# Design review: a minibinder for a Methylobacterium DUF465 protein

The target is a DUF465 domain-containing protein from Methylobacterium, possibly represented here by a single domain.

Target sequence: MAGTTEDRLDDLNGQIAVLKMERADQVLLVEARIDRGQDATEDTVVLREIEARIATLQTRTATFARDPR

Starting binder, a 92-residue minibinder: MDLEEIAERLQELLKEGGPQEFFLEGTEIVAEAIEEDEFDLEDLLELRELAKEFIEEAREAGSIEAAFMVPYLTAFLDTIEDYLAEEEAREQ

The site is helical. Target A17, M21, A24, V27 and L28 form a nonpolar strip, with polar N13 and charged K20 and D25 alongside. The binder meets it with helices 2 and 4. All structures and binding effects here are predictions, so experiments might show something different.

Each variant is built on the running best, and every swap is in the binder.

## 1. F23M/A75S

Binder F23 lies against target A17, K20 and M21, and binder A75 against target K20. Swapping both is predicted to weaken binding. The variant has no reliable pose, but methionine may cover this patch less well than a flat ring, and serine adds polarity at a packing position.

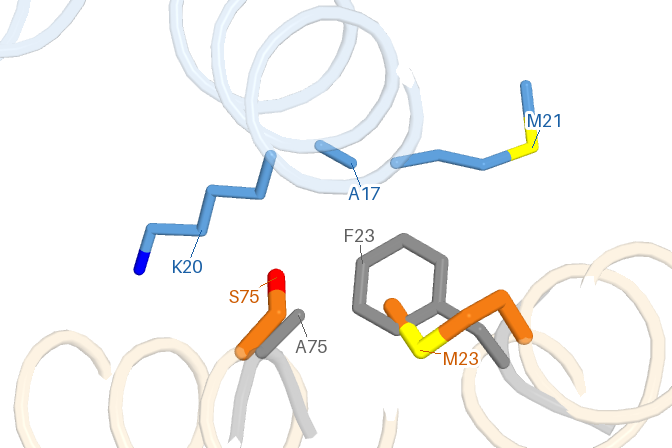
F23M/A75S overlaid on the starting pose near target A17, K20 and M21, with old side chains gray, new ones orange and target residues blue. Dashes in these pictures mark polar contacts in a single prediction; the text follows the consensus of the predictions, so the two can differ.

## 2. F23Y/P71W/A89M

Binder F23 covers target A17, K20 and M21, binder P71 nestles among target A24, V27 and L28, and binder A89 grazes target A65. The calculation disfavors the variant and leaves its placement uncertain. All three side chains grow, so crowding is plausible, though no single swap can be blamed.

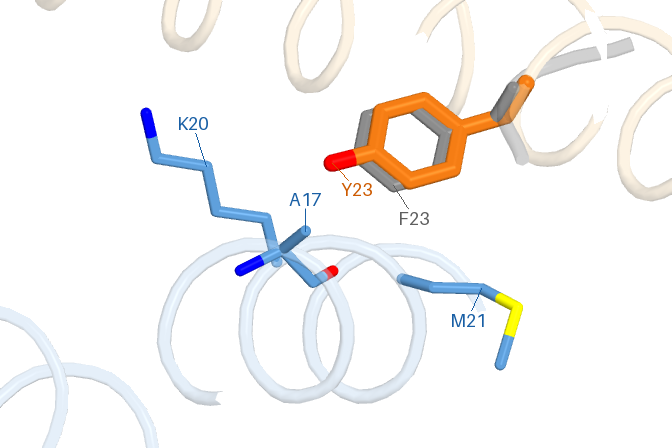
F23Y overlaid on the starting pose beside target A17, K20 and M21.

## 3. F23I/A75W

Binder F23 and A75 both touch target K20, with the ring also reaching target A17 and M21. Predicted binding is weaker, and no clear pose emerges. Isoleucine may fit the ring's patch poorly, while tryptophan probably needs more room than alanine leaves.

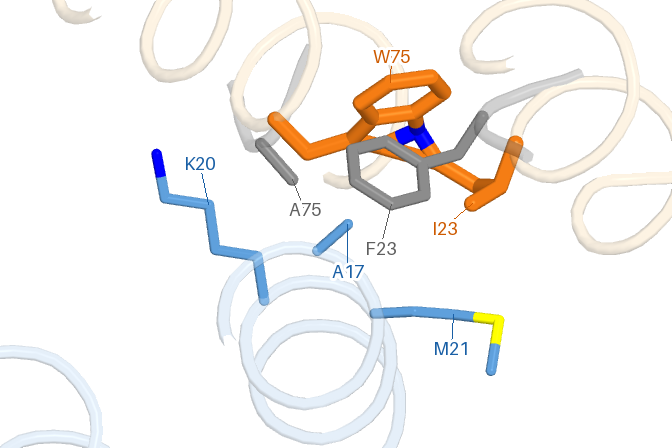
F23I/A75W in the starting pose, with target A17, K20 and M21.

## 4. P71W/D78W

Tryptophans replace binder P71, which contacts target A24, V27 and L28, and binder D78, which meets target K20 through packing and a backbone hydrogen bond. The pair is predicted to destabilize the complex. The geometry is unresolved, but added bulk and the loss of an acid near lysine are both possible causes.

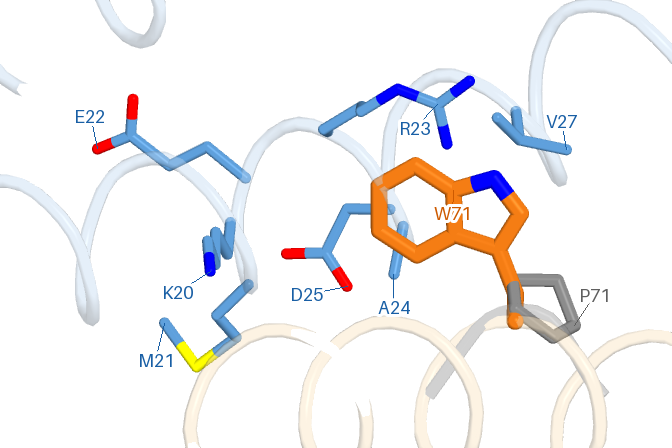
P71W overlaid on the starting pose, with target residues including K20, A24 and V27.

## 5. Q20N/Y72F

Binder Q20 and Y72 each donate a hydrogen bond to target D25. The glutamine also touches target M21, and the tyrosine lies along target A24, D25 and L28. These conservative swaps are disfavored by the calculation, with no dependable pose. Phenylalanine lacks the hydroxyl and asparagine has less reach, so target D25 may be left without partners.

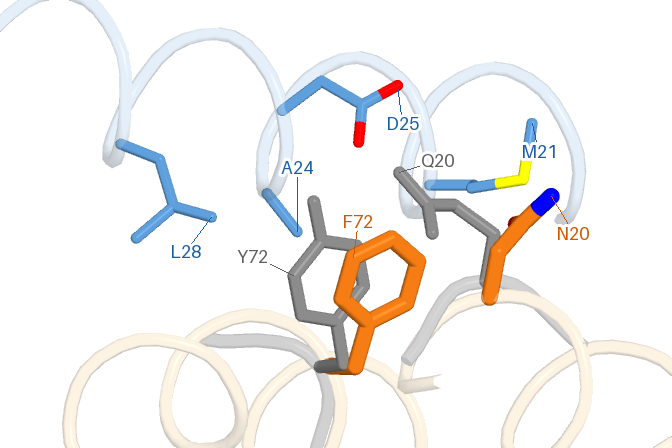
Q20N/Y72F in the starting pose near target M21, A24, D25 and L28.

## 6. Q20R/L24M/F68K

Binder Q20 hydrogen-bonds to target D25 and, like binder L24, rests on target M21. Binder F68 only brushes target L28. The variant is predicted to strengthen binding and becomes the running best.

Binder R20 keeps the contact with target M21 and forms a salt bridge with target D25. Binder M24 reaches target A17 as well as M21, and binder K68 settles against target L28. Charge pairing and broader packing probably help, although their shares cannot be separated.

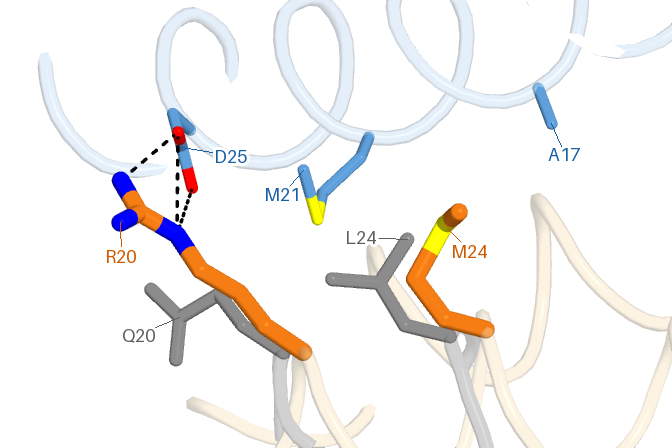
Q20R/L24M with target A17, M21 and D25.

## 7. D78W/T79W/D82T

In the running best, target K20 forms salt bridges with binder D78 and D82 and a hydrogen bond with binder T79. Binder D82 also hydrogen-bonds to target Q58. Predicted binding is far weaker after these swaps, and the pose is uncertain. Replacing the lysine's acidic surroundings with bulky, neutral groups is the likely cost.

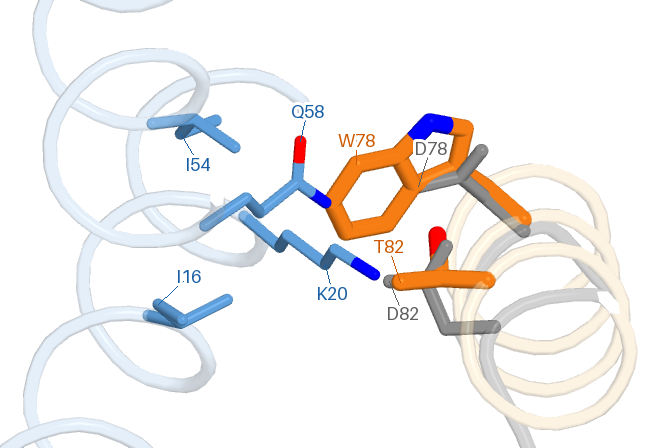
D78W/D82T overlaid on the earlier pose near target I16, K20, I54 and Q58.

## 8. R20M/A89L

Binder R20 pairs with target D25 and leans on target M21, while binder A89 has no consistent partner. The swaps are predicted to weaken binding.

Binder M20 still touches target M21 but cannot form the salt bridge. Binder L89 merely skims target A62, and binder P71 loses contact with target V27. This suggests that arginine's charge matters beyond its packing, although the second swap may contribute.

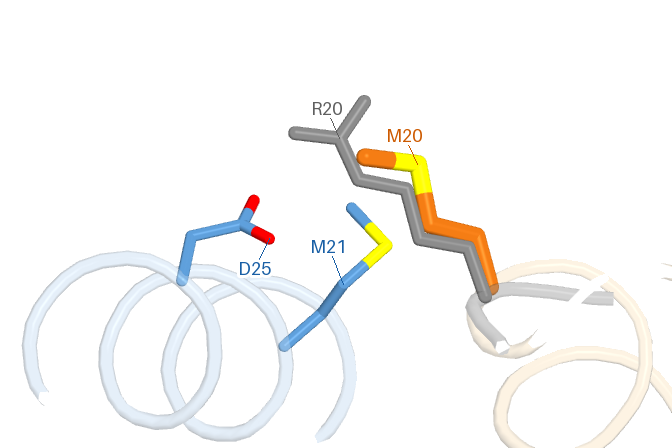
R20M beside target M21 and D25.

## 9. R20T/F23W/D82I

Binder R20 and D82 form salt bridges with target D25 and K20, respectively, and binder F23 covers target A17, K20 and M21. The calculation strongly disfavors this variant and cannot place it reliably. Losing both charge pairs could account for that, so the effect of the larger ring is unclear.

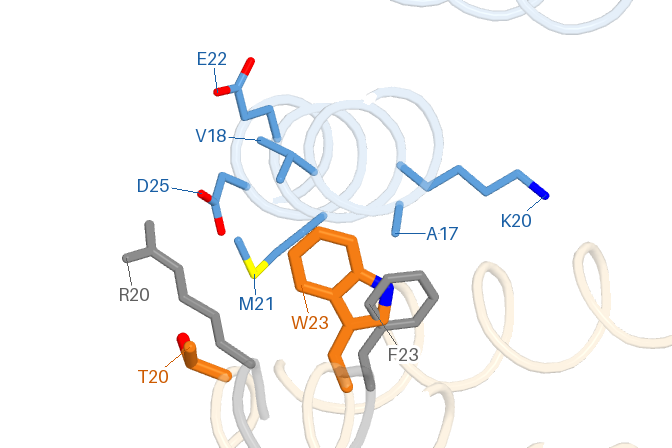
R20T/F23W in the earlier pose, with target residues including A17, K20, M21 and D25.

## 10. R20F/F23W

Binder R20 contacts target M21 and D25, next to binder F23 on target A17, K20 and M21. The pair is predicted to destabilize the complex greatly, leaving no trustworthy pose. Binder D82 is retained this time, so the missing arginine, aromatic crowding around target M21, or both may be enough.

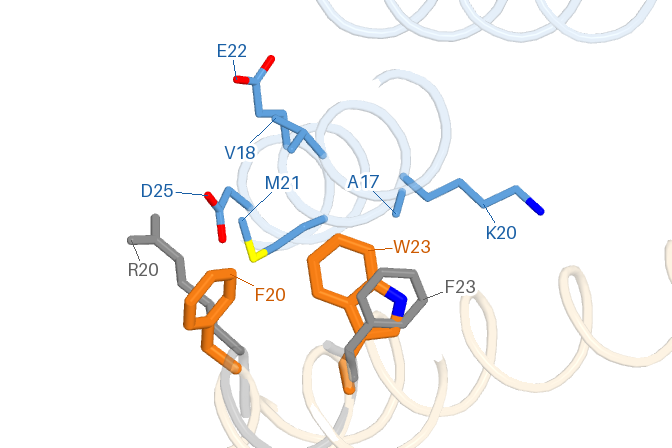
R20F/F23W overlaid on the earlier pose around target A17, K20, M21 and D25.

## 11. R20D/M24V/P71D

Binder R20 pairs with target D25, binder M24 touches target A17 and M21, and binder P71 sits on target A24, V27 and L28. Predicted binding is much weaker, with no settled arrangement. One new aspartate probably repels target D25, the other puts charge against a nonpolar patch, and valine has less reach than methionine.

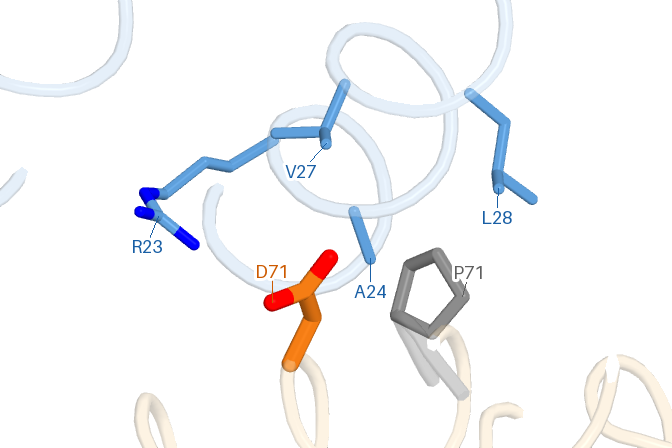
P71D with target R23, A24, V27 and L28.

## 12. Y72K/A75N/D82K

Binder Y72 lies on target A24 and L28 and hydrogen-bonds to target D25. Binder A75 touches target K20, and binder D82 engages target K20 and Q58. This combination is heavily disfavored by the calculation. Its contacts cannot be assigned, but reversing the charge beside target K20 probably causes repulsion, on top of losing the tyrosine ring.

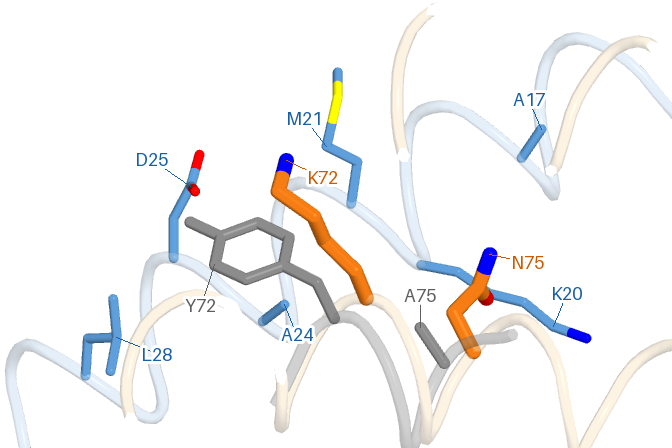
Y72K/A75N in the earlier pose, with target residues including K20, A24, D25 and L28.

## 13. P71Y/D82N

Binder P71 fits against target A24, V27 and L28, while binder D82 bonds with target K20 and Q58. The swaps are predicted to weaken binding sharply, and placement is uncertain. Asparagine preserves aspartate's size but cannot form a salt bridge, and tyrosine may be too large for the proline's niche.

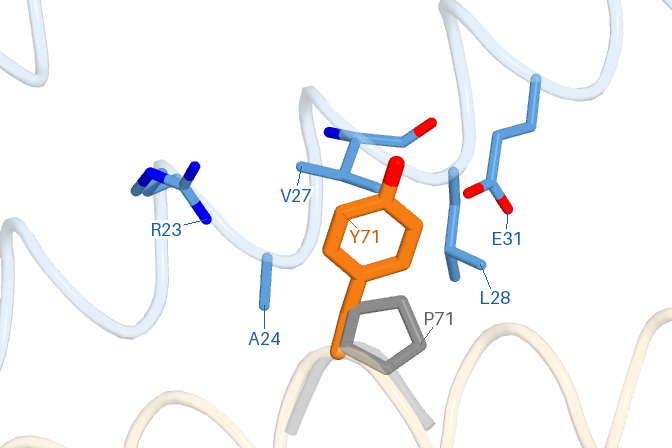
P71Y overlaid on the earlier pose near target R23, A24, V27, L28 and E31.

## 14. A67R/E86Q

Neither binder A67 nor E86 has a persistent target contact in the running best, although the glutamate hydrogen-bonds to target N13 in the starting design. The variant is predicted to stabilize the complex, and both swaps carry forward.

Binder Q86 hydrogen-bonds to target N13 and touches target L9, while binder D82 gains packing against target Q58. Binder R67 has no steady partner at this stage. A neutral amide may suit this partly nonpolar spot better than an acid, but the arginine could also help through longer-range attraction.

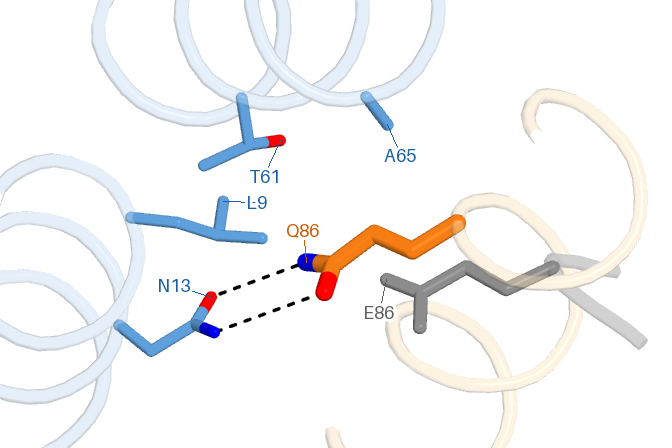
E86Q with target L9, N13, T61 and A65.

## 15. Y72K/A75L/D82E

Binder Y72 contacts target A24, D25 and L28, binder A75 meets target K20, and binder D82 links target K20 and Q58. Predicted binding is far weaker, without a reliable pose. Keeping the negative charge at binder position 82 does not rescue this combination. The lost ring, the larger leucine and the longer acid could each disturb the fit.

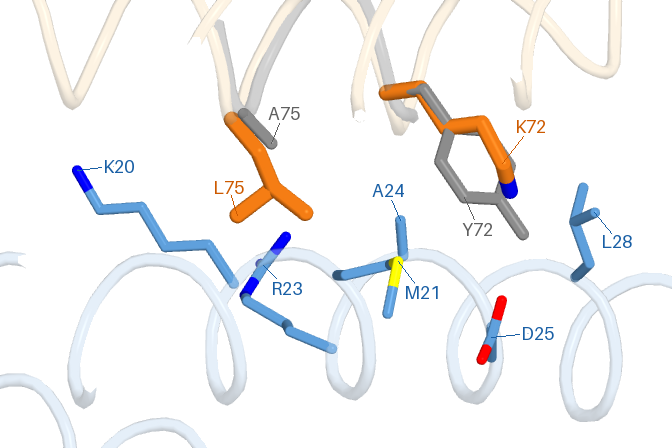
Y72K/A75L in the earlier pose around target K20, A24, D25 and L28.

## 16. R20I/D78W/D82W

Binder R20 pairs with target D25. Binder D78 has packing and a backbone hydrogen bond with target K20, and binder D82 engages target K20 and Q58. The calculation strongly disfavors the variant and finds no clear binding mode. The nonpolar replacements probably deprive both target charges of their counter-charges while adding bulk.

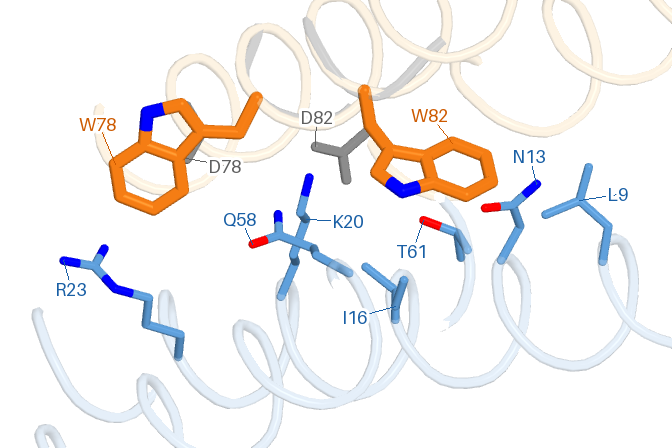
D78W/D82W overlaid on the earlier pose, with target residues including I16, K20 and Q58.

## 17. T27Y/Y72N/Q86Y

Binder T27 lightly touches target A17, binder Y72 contacts target A24, D25 and L28, and binder Q86 meets target L9 and N13. Together the swaps are predicted to destabilize the complex severely, and the new contacts are undetermined. Asparagine is unlikely to replace the ring's packing, and either new tyrosine might crowd the interface.

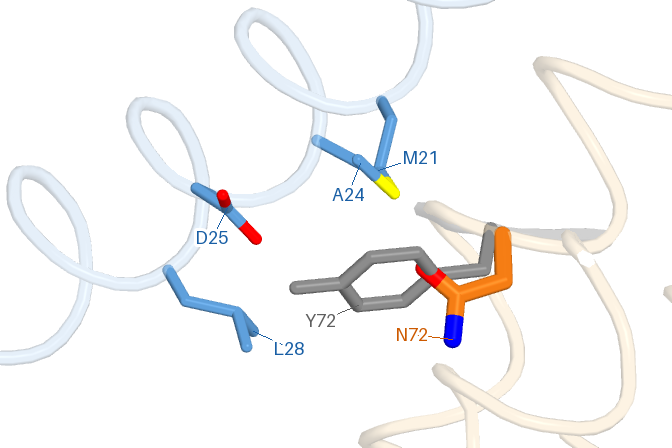
Y72N in the earlier pose beside target M21, A24, D25 and L28.

## 18. G26S/E36K/E91A

Binder G26, E36 and E91 have no lasting contact with the target. Predicted binding is stronger with these swaps, making this the running best.

The new residues make no steady contact either, but binder Q86 now rests against target T61, and binder R90 against target A65. Direct contacts do not explain how the swaps act. A shift in helix packing or the binder's reduced negative charge may be involved.

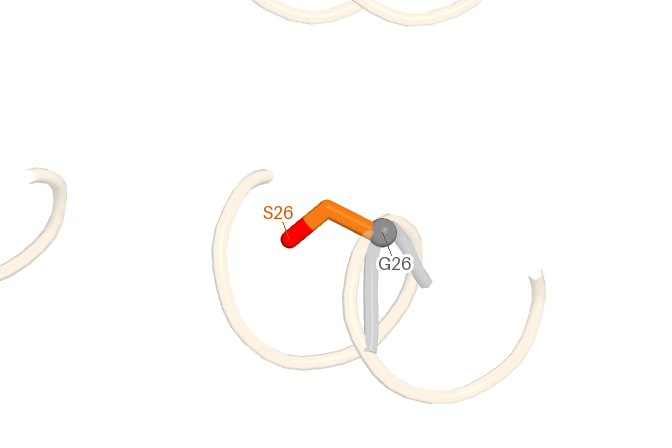
G26S, with no target residue near enough to be drawn.

## The final design

Variant 18 is the overall best, with predicted binding far stronger than at the start. It carries Q20R/L24M/F68K, A67R/E86Q and G26S/E36K/E91A.

Final sequence: MDLEEIAERLQELLKEGGPREFFMESTEIVAEAIEKDEFDLEDLLELRELAKEFIEEAREAGSIEARKMVPYLTAFLDTIEDYLAQEEARAQ

Its interface is modelled with confidence and extends at both ends. Binder R67 forms a salt bridge with target D35, binder R90 forms one with target E6, and binder A89 lies against target A65 and R66. Binder Q86 keeps its hydrogen bond to target N13, with its packing now on target T61 and A65.

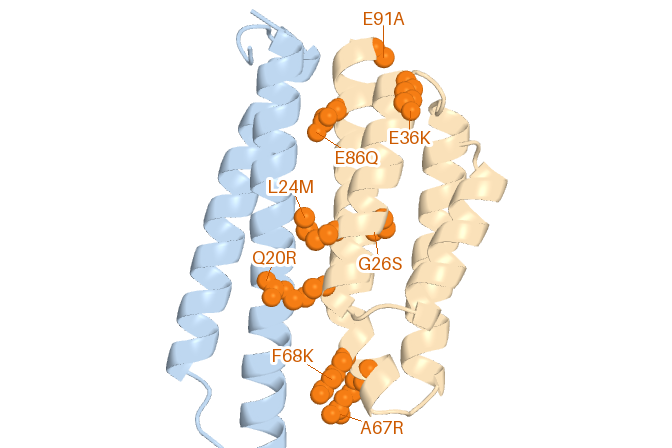
The final complex, with the target pale blue, the binder pale orange and side chains that differ from the start as orange spheres.

## What this target wants from a binder

The predictions favor close nonpolar packing along the target helix. That means phenylalanine at binder position 23 over target A17, K20 and M21, compact proline at binder position 71 against target A24, V27 and L28, and small alanine at binder position 75 beside target K20. The flexible chains of binder M24 and K68 cover target M21 and L28, respectively.

They also favor partners for the target's polar groups. Target D25 takes a salt bridge from binder R20 and a hydrogen bond from binder Y72, whose ring also packs along the strip. Target K20 is met by binder D78 and D82, and target N13 by the neutral amide of binder Q86. Binder R67 and R90 pair with target acids at the edges.

The calculation disfavors variants that remove or reverse the central charge pairs, replace binder F23 or Y72, put an acid at binder position 71, or bring large aromatics to binder positions 71, 75, 78 or 82. Because every variant combines swaps, these preferences are inferences from recurring patterns, and no single position's effect is isolated.